# Reshaping an antibody interface on a sigma-70 region 2 domain protein

The surface covered by this antibody Fv was almost entirely helical, with a hydrophobic patch beside a stretch of acidic and basic side chains. It belonged to an RNA polymerase sigma-70 region 2 domain-containing protein from Cytophagales.

Target sequence: MKNEELFLKKLIQNDKAAVKEIFQANVPLLLKYGHRFTNDVSLVDECLVAVFIDLWKNRATLAQNKSIKIYLLETLRHKIEEKLSQLQLKRA

Starting antibody: VH: EVQLVESGGGLVQPGGSLRLSCAASGYTISSYYIHWVRQAPGKGLEWVGYNNPSVGFINYNEKFKGRFTISSDKSKNTAYLQMNSLRAEDTAVYYCSREGFLSDDEYWGQGTLVTVSS VL: DIQMTQSPSSLSASVGDRVTITCRASQAIDFQLAWYQQKPGKAPKLLIYSASNLRTGVPSRFSGSGSGTDFTLTISSLQPEDFATYYCQELFSGRGTFGQGTKVEIK

Predicted structure:
């Protein structure tokens, strides 16, 4: 609770170090979560990196009552599923 | 007001097929996950699968893969569950629900009954 | 993949009793658990999301707790309208696996 408010405040103030702190705090959970959708390690790693790039790019809109952890989980799921959908089309 | 209304249930013989519809109103289905969940008489809830219409991804309970197909039609604001090769154990009330993704923004339809019997 | 085990399968209690229902995940699911109430002939109704957050409009006698693998739904003072079956659902695996349910009967 308090840590999320602090991290969100730092993000809005353009503190790039906050992204690193958020990354370090959430990577184990995000990796475990991502691997529920696929066993492809490189795909999960690529999507994980993309999630934090998106966090930084979209930081100004994030403040509207969305938990950083929930945002990260939801965004990771979408990115993995986007990649999986593209692979499904190519295999067909 | 968000509403989900299932339809298409009924009586069907074993080996038959049915297509269930989940008509959404009050929001646009392209932005939200839609789950299908069933409940056999006197039994618990069983997850069938979901569609992520924003990216075109579909995830199935392996138990139903190959027999059931999940889809959506954005122009009709409707999700579908196509059920083929039906068996007596597929007899259940079938629900659709809009996932809230760890929030209280979740909605369920009232269900449609599918009966598979000779 | 992830299995959800509810305890007990059923219980009988009196109005005013404190009721506790537990749900155990076969793997850690952090806080990604929901609790539902279902009355006969009705769709499930969300009570608790994210393990402990009360849905708007749900009475405050309902509460959820736990994280990781062990989760609890508590009704602090059972009311006649709380006769129902309760389900937990994990939201971690992308599959949305339900527990087998707990039927609460009023004595």
């Amino acid at each position: 609770m308090k840590n999320e408010e602090l991290f969100l405040k730092k993000l809005i103030q353009n503190d790039k170090a906050a992204v690193k702190e958020i990354f370090q705090a959430n990577v184990p959970l995000l990796l475990k979560y991502g691997h529920r959708f696929t066993n492809d390690v490189s795909l999960v790693d690529e999507c994980l990196v993309a999630v934090f790039i998106d966090l930084w790019k979209n930081r100004a809109t994030l403040a509207q009552n969305k938990s950083i952890k929930i945002y990260l989980l939801e965004t990771l799921r979408h990115k993995i599923e986007e990649k999986l959908s593209q692979l499904q089309l190519k295999r067909a | 007001e968000v509403q989900l209304v299932e339809s298409g249930g009924g009586l069907v013989q074993p080996g038959g097929s049915l297509r269930l519809s989940c008509a959404a109103s009050g929001y646009t289905i392209s932005s939200y996950y839609i789950h299908w969940v069933r409940q056999a008489p006197g039994k618990g809830l069983e997850w069938v699968g979901y569609n992520n219409p924003s990216v075109g991804f579909i995830n199935y309970n392996e138990k139903f893969k190959g027999r059931f197909t999940i889809s959506s039609d954005k122009s009709k604001n409707t999700a579908y569950l196509q059920m083929n090769s039906l068996r007596a154990e597929d007899t259940a009330v079938y629900y659709c629900s809009r996932e809230g993704f760890l929030s209280d923004d979740e909605y369920w339809g009232q269900g449609t009954l599918v009966t598979v019997s000779s | 993949d992830i299995q959800m085990t509810q305890s007990p399968s059923s219980l009988s209690a009196s109005v005013g009793d404190r009721v506790t229902i537990t749900c155990r995940a076969s793997q850690a699911i952090d806080f990604q658990l929901a609790w539902y109430q279902q009355k006969p002939g009705k769709a499930p109704k969300l009570l608790i999301y994210s393990a402990s957050n009360l849905r708007t409009g749900v009475p405050s006698r309902f509460s959820g707790s736990g994280s990781g693998t062990d989760f609890t739904l508590t009704i602090s003072s059972l009311q006649p309208e709380d006769f129902a079956t309760y389900y937990c659902q994990e939201l971690f695996s992308g599959r949305g696996t339900f527990g087998q349910g707990t039927k609460v009967e009023i004595k």

All structures and effects on binding described here came from a prediction model, with none measured in the laboratory. Numbering is sequential along each chain and follows no antibody scheme. Each mutant was made from the running best and compared with it.

## Heavy-chain S54->D

Heavy-chain S54, in CDR-H2, only grazed target H78. With aspartate there, predicted binding was stronger, and the mutant became the running best. D54 hydrogen-bonded to H78, while heavy-chain N52 lost its bond to that histidine and heavy-chain Y33 its bond to target R77. The carboxylate probably made a better partner for the imidazole.

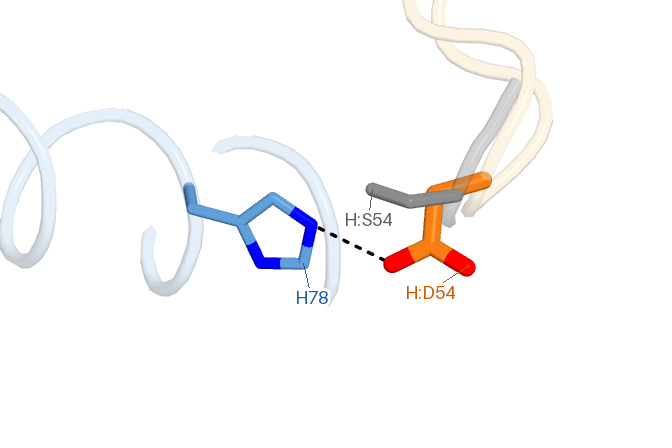
Heavy-chain S54->D beside target H78, with the old side chain gray, the new one orange and the target blue. Each close-up shows one of several predicted models, with close polar atoms joined by dashes; the text counts only contacts that most of the models share.

## Heavy-chain V55->T/I58->T

In CDR-H2, V55 lay against target E81 and E82 and made a backbone hydrogen bond to S85, whereas I58 had no lasting contact. Computed binding went down sharply when both became threonine. No reliable pose emerged, so neither mutation could be singled out.

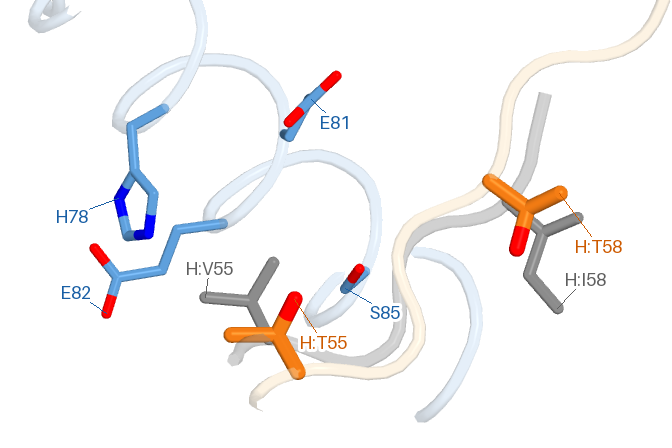
Heavy-chain V55->T/I58->T superimposed on the earlier pose, with target H78, E81, E82 and S85.

## Light-chain L91->V

L91 in CDR-L3 brushed target Y33. Shortening it to valine left predicted affinity about the same, and leucine stayed. Valine made no persistent contact, and the salt bridge from light-chain D30 to target K69 disappeared, suggesting that neither interaction counted for much.

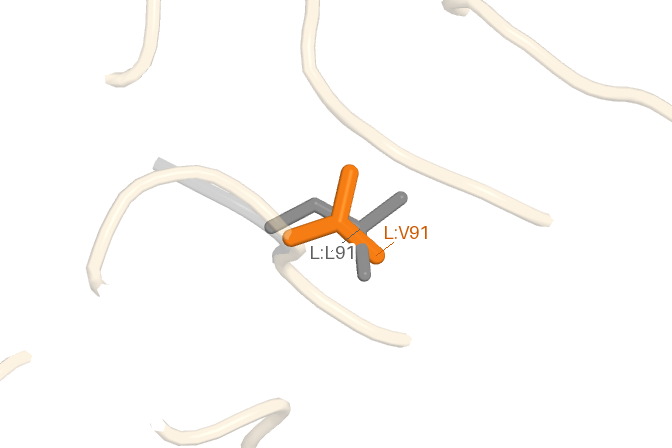
Light-chain L91->V, with no target residue near enough to draw.

## Heavy-chain F57->Y

F57 in CDR-H2 rested on target E81 and L84. The modelled interaction was essentially unchanged with tyrosine, and the mutant was set aside. The new ring also reached target S85 and Q88, but so had phenylalanine in the starting antibody, so the hydroxyl apparently added little.

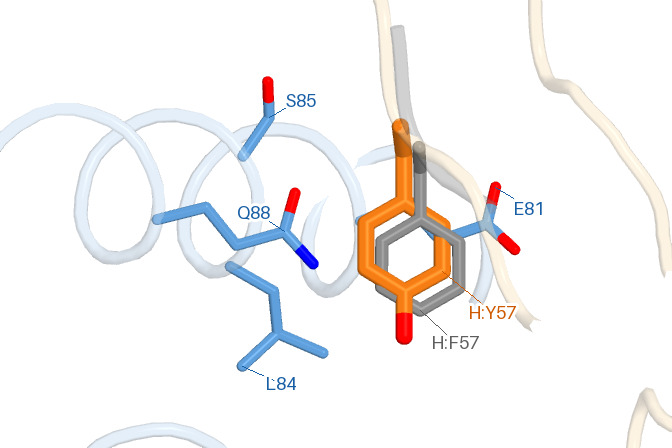
Heavy-chain F57->Y with target E81, L84, S85 and Q88.

## Heavy-chain Y33->R/V55->T

Heavy-chain Y33, in CDR-H1, leaned on target R77 and E81 and hydrogen-bonded to the latter; V55 sat against target E81 and E82. Predicted affinity was higher with this pair, and both mutations were carried forward.

R33 formed salt bridges to target E74 and E81, which plausibly outweighed its closeness to the positive R77. T55 kept valine's contacts and added target H78, while heavy-chain I58 gained a backbone hydrogen bond to target Q88. The credit could not be divided, although the tolerance of T55 here cast some suspicion on I58->T in the earlier pair.

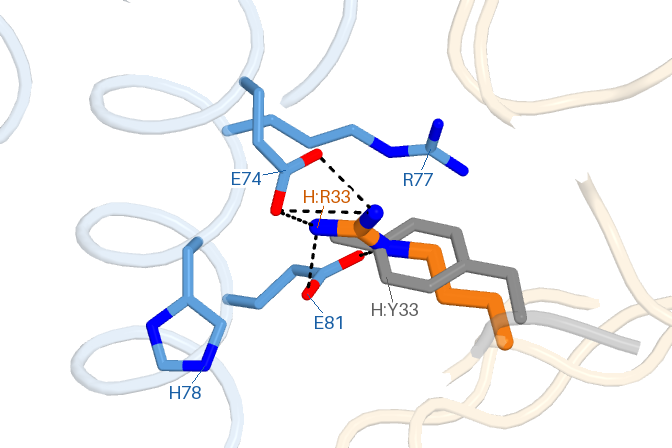
Heavy-chain Y33->R among target E74, R77, H78 and E81.

## Heavy-chain R33->K

Lysine replaced the arginine that bridged target E74 and E81. Computed binding went down, so arginine remained. K33 made neither salt bridge yet still lay against the like-charged target R77. Positive charge alone seemed insufficient: arginine's longer reach and broad guanidinium group probably let it span both glutamates.

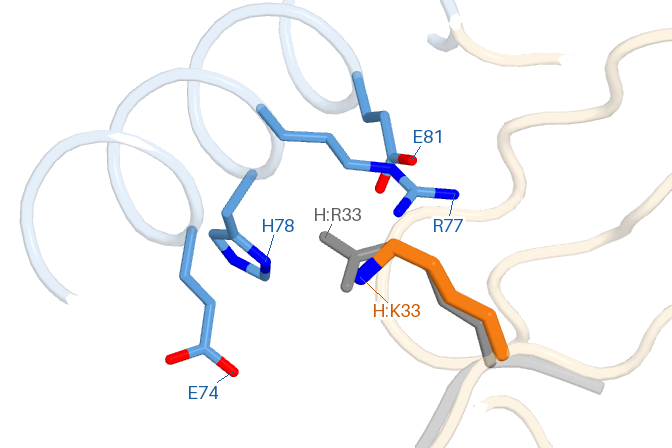
Heavy-chain R33->K with target E74, R77, H78 and E81.

## Heavy-chain G56->S/I58->A/F101->P and light-chain G94->D

Heavy-chain G56 skimmed target S85 and Q88, I58 had its backbone bond to Q88, and F101 in CDR-H3 covered target I70, L73 and E74. Light-chain G94 just reached target F37. Predicted binding was far weaker for this mutant, which could not be placed with confidence. Taking an aromatic ring off the hydrophobic patch was one plausible cause among several.

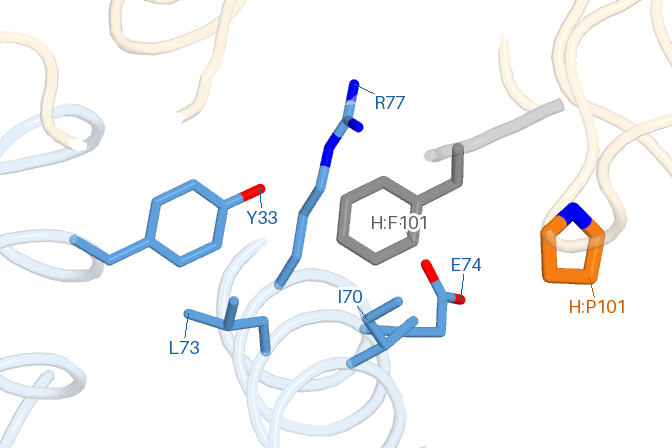
Heavy-chain F101->P overlaid on the earlier pose, with target Y33, I70, L73, E74 and R77.

## Heavy-chain R33->E

This mutation reversed the charge of the residue linking target E74 and E81. The modelled interaction got much weaker. There was no trustworthy pose to inspect, but repulsion from both glutamates probably overwhelmed any attraction to target R77.

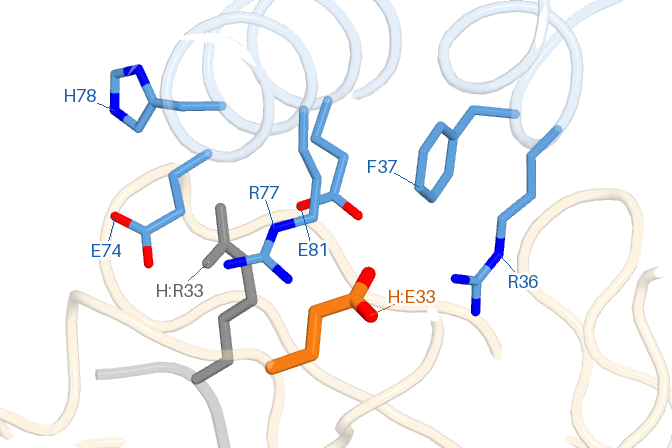
Heavy-chain R33->E with target R36, F37, E74, R77, H78 and E81.

## Heavy-chain T55->S/F101->T and light-chain Q32->R/G94->P

Heavy-chain T55 contacted target H78, E81, E82 and S85, and F101 lay over target I70, L73 and E74. Light-chain Q32 lightly touched target Y33 and L73, as G94 did target F37. Predicted affinity was far lower.

The antibody adopted a different pose: S55 hydrogen-bonded to target E5, R32 formed a salt bridge with target D54, and T101 retained only target I70. These new contacts apparently could not replace the original fit.

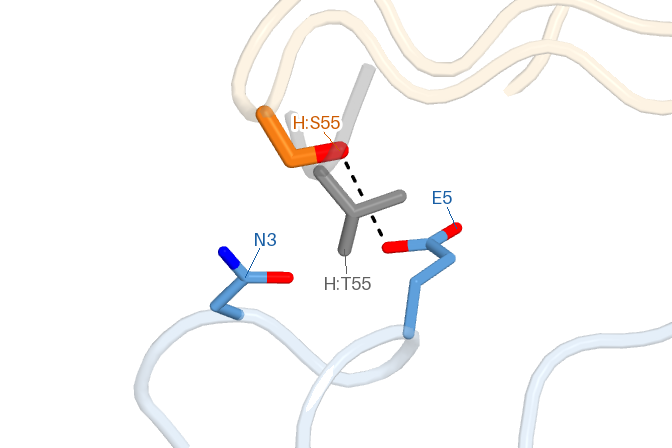
Heavy-chain T55->S near target N3 and E5, with the old binder superimposed on the new pose.

## Heavy-chain F57->Y and light-chain F31->L/Q32->M/G96->A

Heavy-chain F57 now touched target E81, L84 and Q88. In CDR-L1, F31 rested on target K69 and I70 and Q32 grazed target Y33 and L73; G96 in CDR-L3 had no regular partner. Computed binding went up, making this the running best.

M32 settled against target Y33, as did heavy-chain F101, and Y57 added target S85. Neither L31 nor A96 held a steady contact. Flexible, nonpolar methionine may have suited the aromatic surface better than glutamine. Since F57->Y alone had been neutral, the light-chain mutations were the likelier source, though none was isolated.

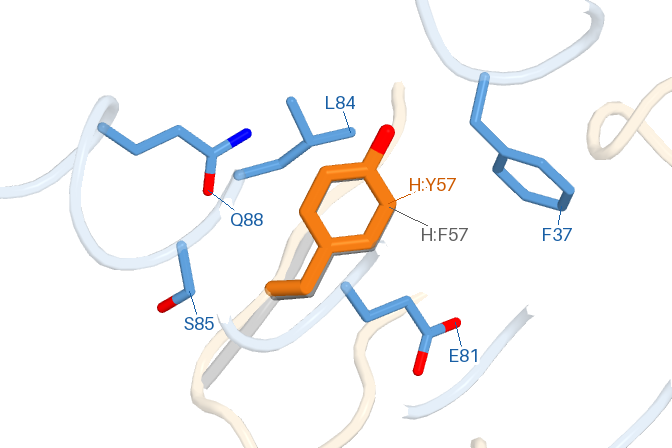
Heavy-chain F57->Y with target F37, E81, L84, S85 and Q88.

## Heavy-chain D54->P/G56->I/L102->F and light-chain G94->S

Heavy-chain D54 hydrogen-bonded to target H78, G56 skirted target S85 and Q88, and L102 in CDR-H3 sat on target I70. Light-chain G94 brushed target F37. Together, the mutations made predicted binding weaker.

Proline gave up the histidine bond. F102 still met target I70, but neighbouring F101 lost both I70 and target Y33, perhaps crowded by the larger ring. Either loss could have outweighed the new packing of S94 against F37.

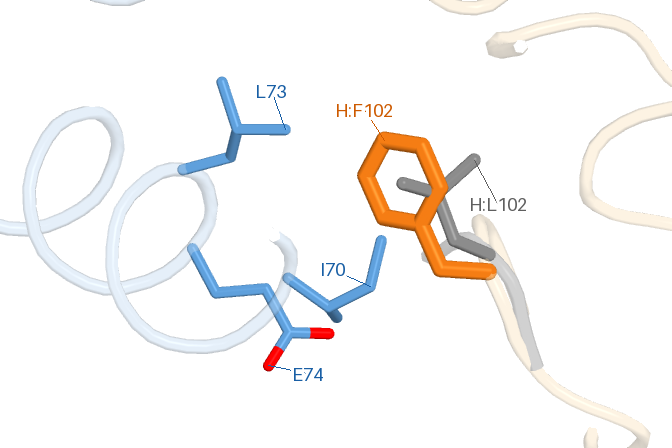
Heavy-chain L102->F beside target I70, L73 and E74.

## Heavy-chain R33->Q and light-chain S93->I

Heavy-chain R33 paired with target E74 and E81, while S93 in CDR-L3 scarcely reached target R36. The mutant's predicted affinity was lower. Glutamine hydrogen-bonded to E81 but could form no salt bridge, and heavy-chain Y50 lost its bond to target R77. I93 did pack against R36, seemingly too small a return for the polar losses.

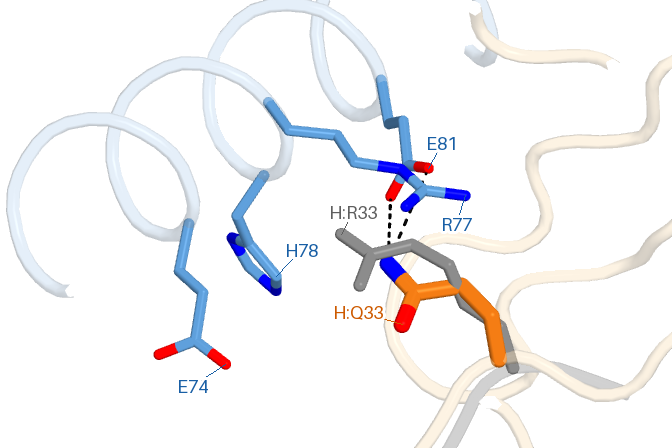
Heavy-chain R33->Q with target E74, R77, H78 and E81.

## Heavy-chain R33->K/Y50->E/G100->N and light-chain S50->P

Alongside R33's salt bridges, heavy-chain Y50 in CDR-H2 hydrogen-bonded to target R77 and E81. Heavy-chain G100 had no stable contact, and S50 in CDR-L2 grazed target I70. Computed binding went down steeply.

The pose shifted, and heavy-chain D54 lost its bond to target H78. K33 bridged only to E81, while E50 paired with R77 but sat close to the like-charged E81. With opposite charges so near each other on the target, a neutral hydroxyl may have served better than a carboxylate.

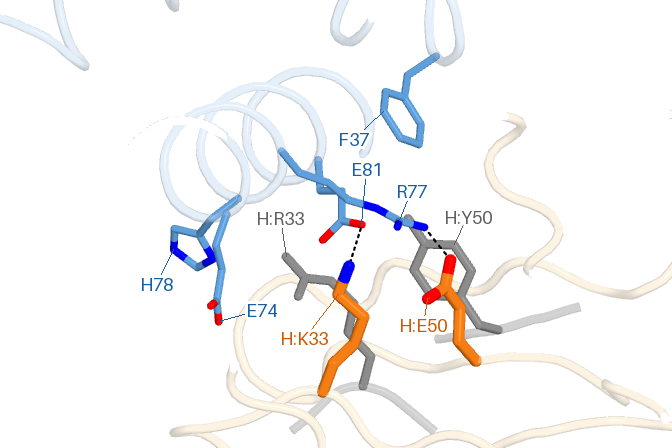
Heavy-chain R33->K/Y50->E with target F37, E74, R77, H78 and E81.

## Light-chain D30->Y/L91->V

D30 in CDR-L1 touched target L29 and formed a salt bridge with K69; L91 lay at the edge of target Y33. Predicted binding hardly moved, and the running best stood. Y30 kept the L29 contact without the salt bridge, again suggesting that this charge pair was dispensable.

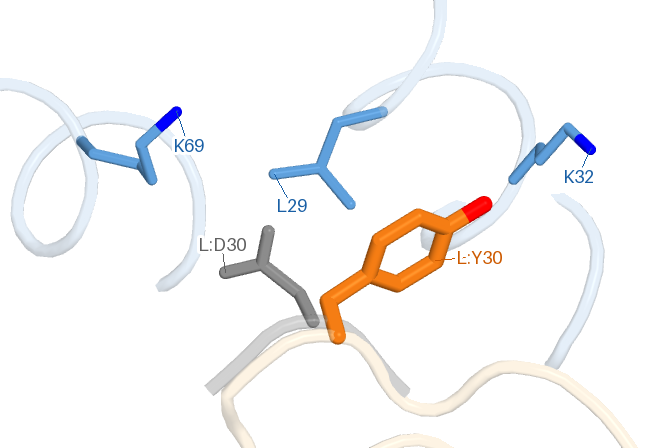
Light-chain D30->Y with target L29, K32 and K69.

## Heavy-chain Y50->F/G100->R and light-chain D30->S/S93->D

Heavy-chain Y50 bonded to target R77 and E81, while G100 in CDR-H3 had no consistent partner. Light-chain D30 met target L29 and K69, and S93 skimmed target R36. The modelled interaction got far weaker.

F50 still lay against E81 but lacked the hydrogen bonds, and heavy-chain N52 and T55 no longer packed there. D93 rested on R36, whereas R100 and S30 made no lasting contact. The missing hydroxyl was a reasonable suspect, but so was the loss of a glycine that may have shaped CDR-H3.

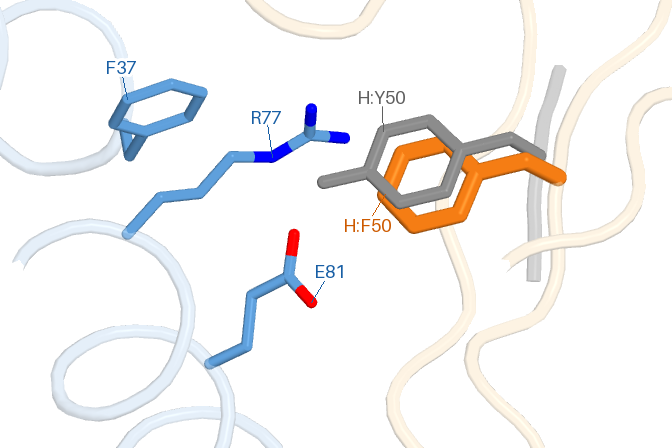
Heavy-chain Y50->F with target F37, R77 and E81.

## Heavy-chain T55->N/G56->A

T55 lay against target H78, E81 and E82, and G56 just touched target S85 and Q88. Computed binding stayed about level, and neither mutation was kept. N55 preserved the backbone bond to S85 and exchanged packing against H78 for a hydrogen bond to E81, apparently an even trade.

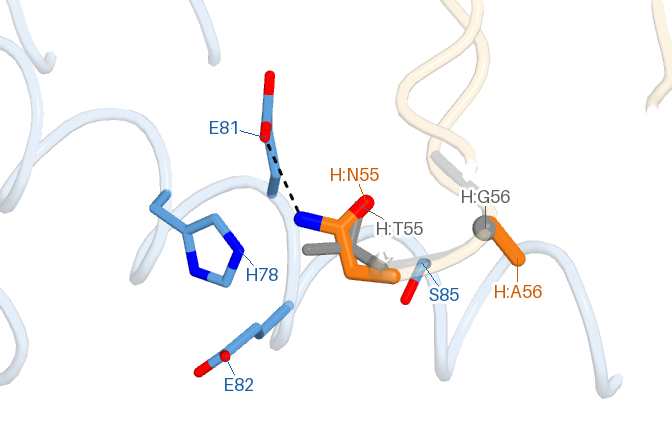
Heavy-chain T55->N/G56->A with target H78, E81, E82 and S85.

## Heavy-chain Y33->R/S54->D/V55->T/F57->Y and light-chain F31->L/Q32->M/G96->A

These accumulated mutations made up the best design overall. Its predicted binding was far stronger than the starting antibody's, and its interface was modelled with confidence.

Final antibody: VH: EVQLVESGGGLVQPGGSLRLSCAASGYTISSYRIHWVRQAPGKGLEWVGYNNPDTGYINYNEKFKGRFTISSDKSKNTAYLQMNSLRAEDTAVYYCSREGFLSDDEYWGQGTLVTVSS VL: DIQMTQSPSSLSASVGDRVTITCRASQAIDLMLAWYQQKPGKAPKLLIYSASNLRTGVPSRFSGSGSGTDFTLTISSLQPEDFATYYCQELFSGRATFGQGTKVEIK

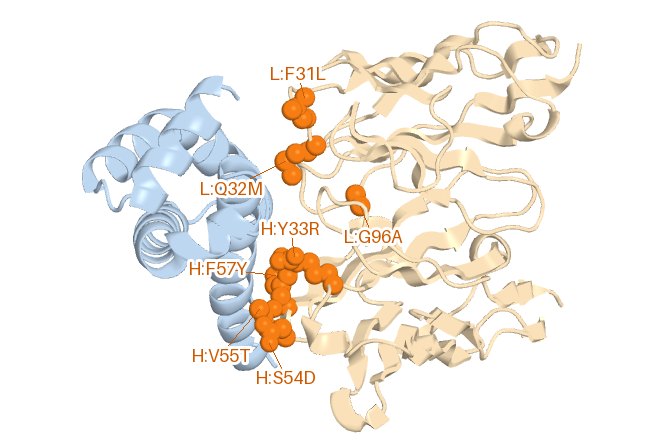
The whole final complex, with the target pale blue, the binder pale orange and side chains that differ from the start as orange spheres.

The predictions favored a polar network around target E74, R77, H78 and E81. The clearest preferences were arginine at heavy-chain 33, spanning both glutamates, and aspartate at heavy-chain 54, facing the histidine. Heavy-chain Y50, N52 and E99 completed the network, although Y50 was only changed together with other residues, including G100, and the other two were never varied. Heavy-chain 55 accepted threonine or asparagine, and 57 phenylalanine or tyrosine.

Over target Y33, I70 and L73, the favored side chains were nonpolar: heavy-chain F101 and L102 and light-chain M32, all judged from combined mutations. Light-chain 30 and 91 appeared more forgiving. The predictions argued against lysine and especially glutamate at heavy-chain 33. They also disfavored combinations that removed the heavy-chain F101 ring, replaced heavy-chain Y50 and G100, or shortened heavy-chain I58.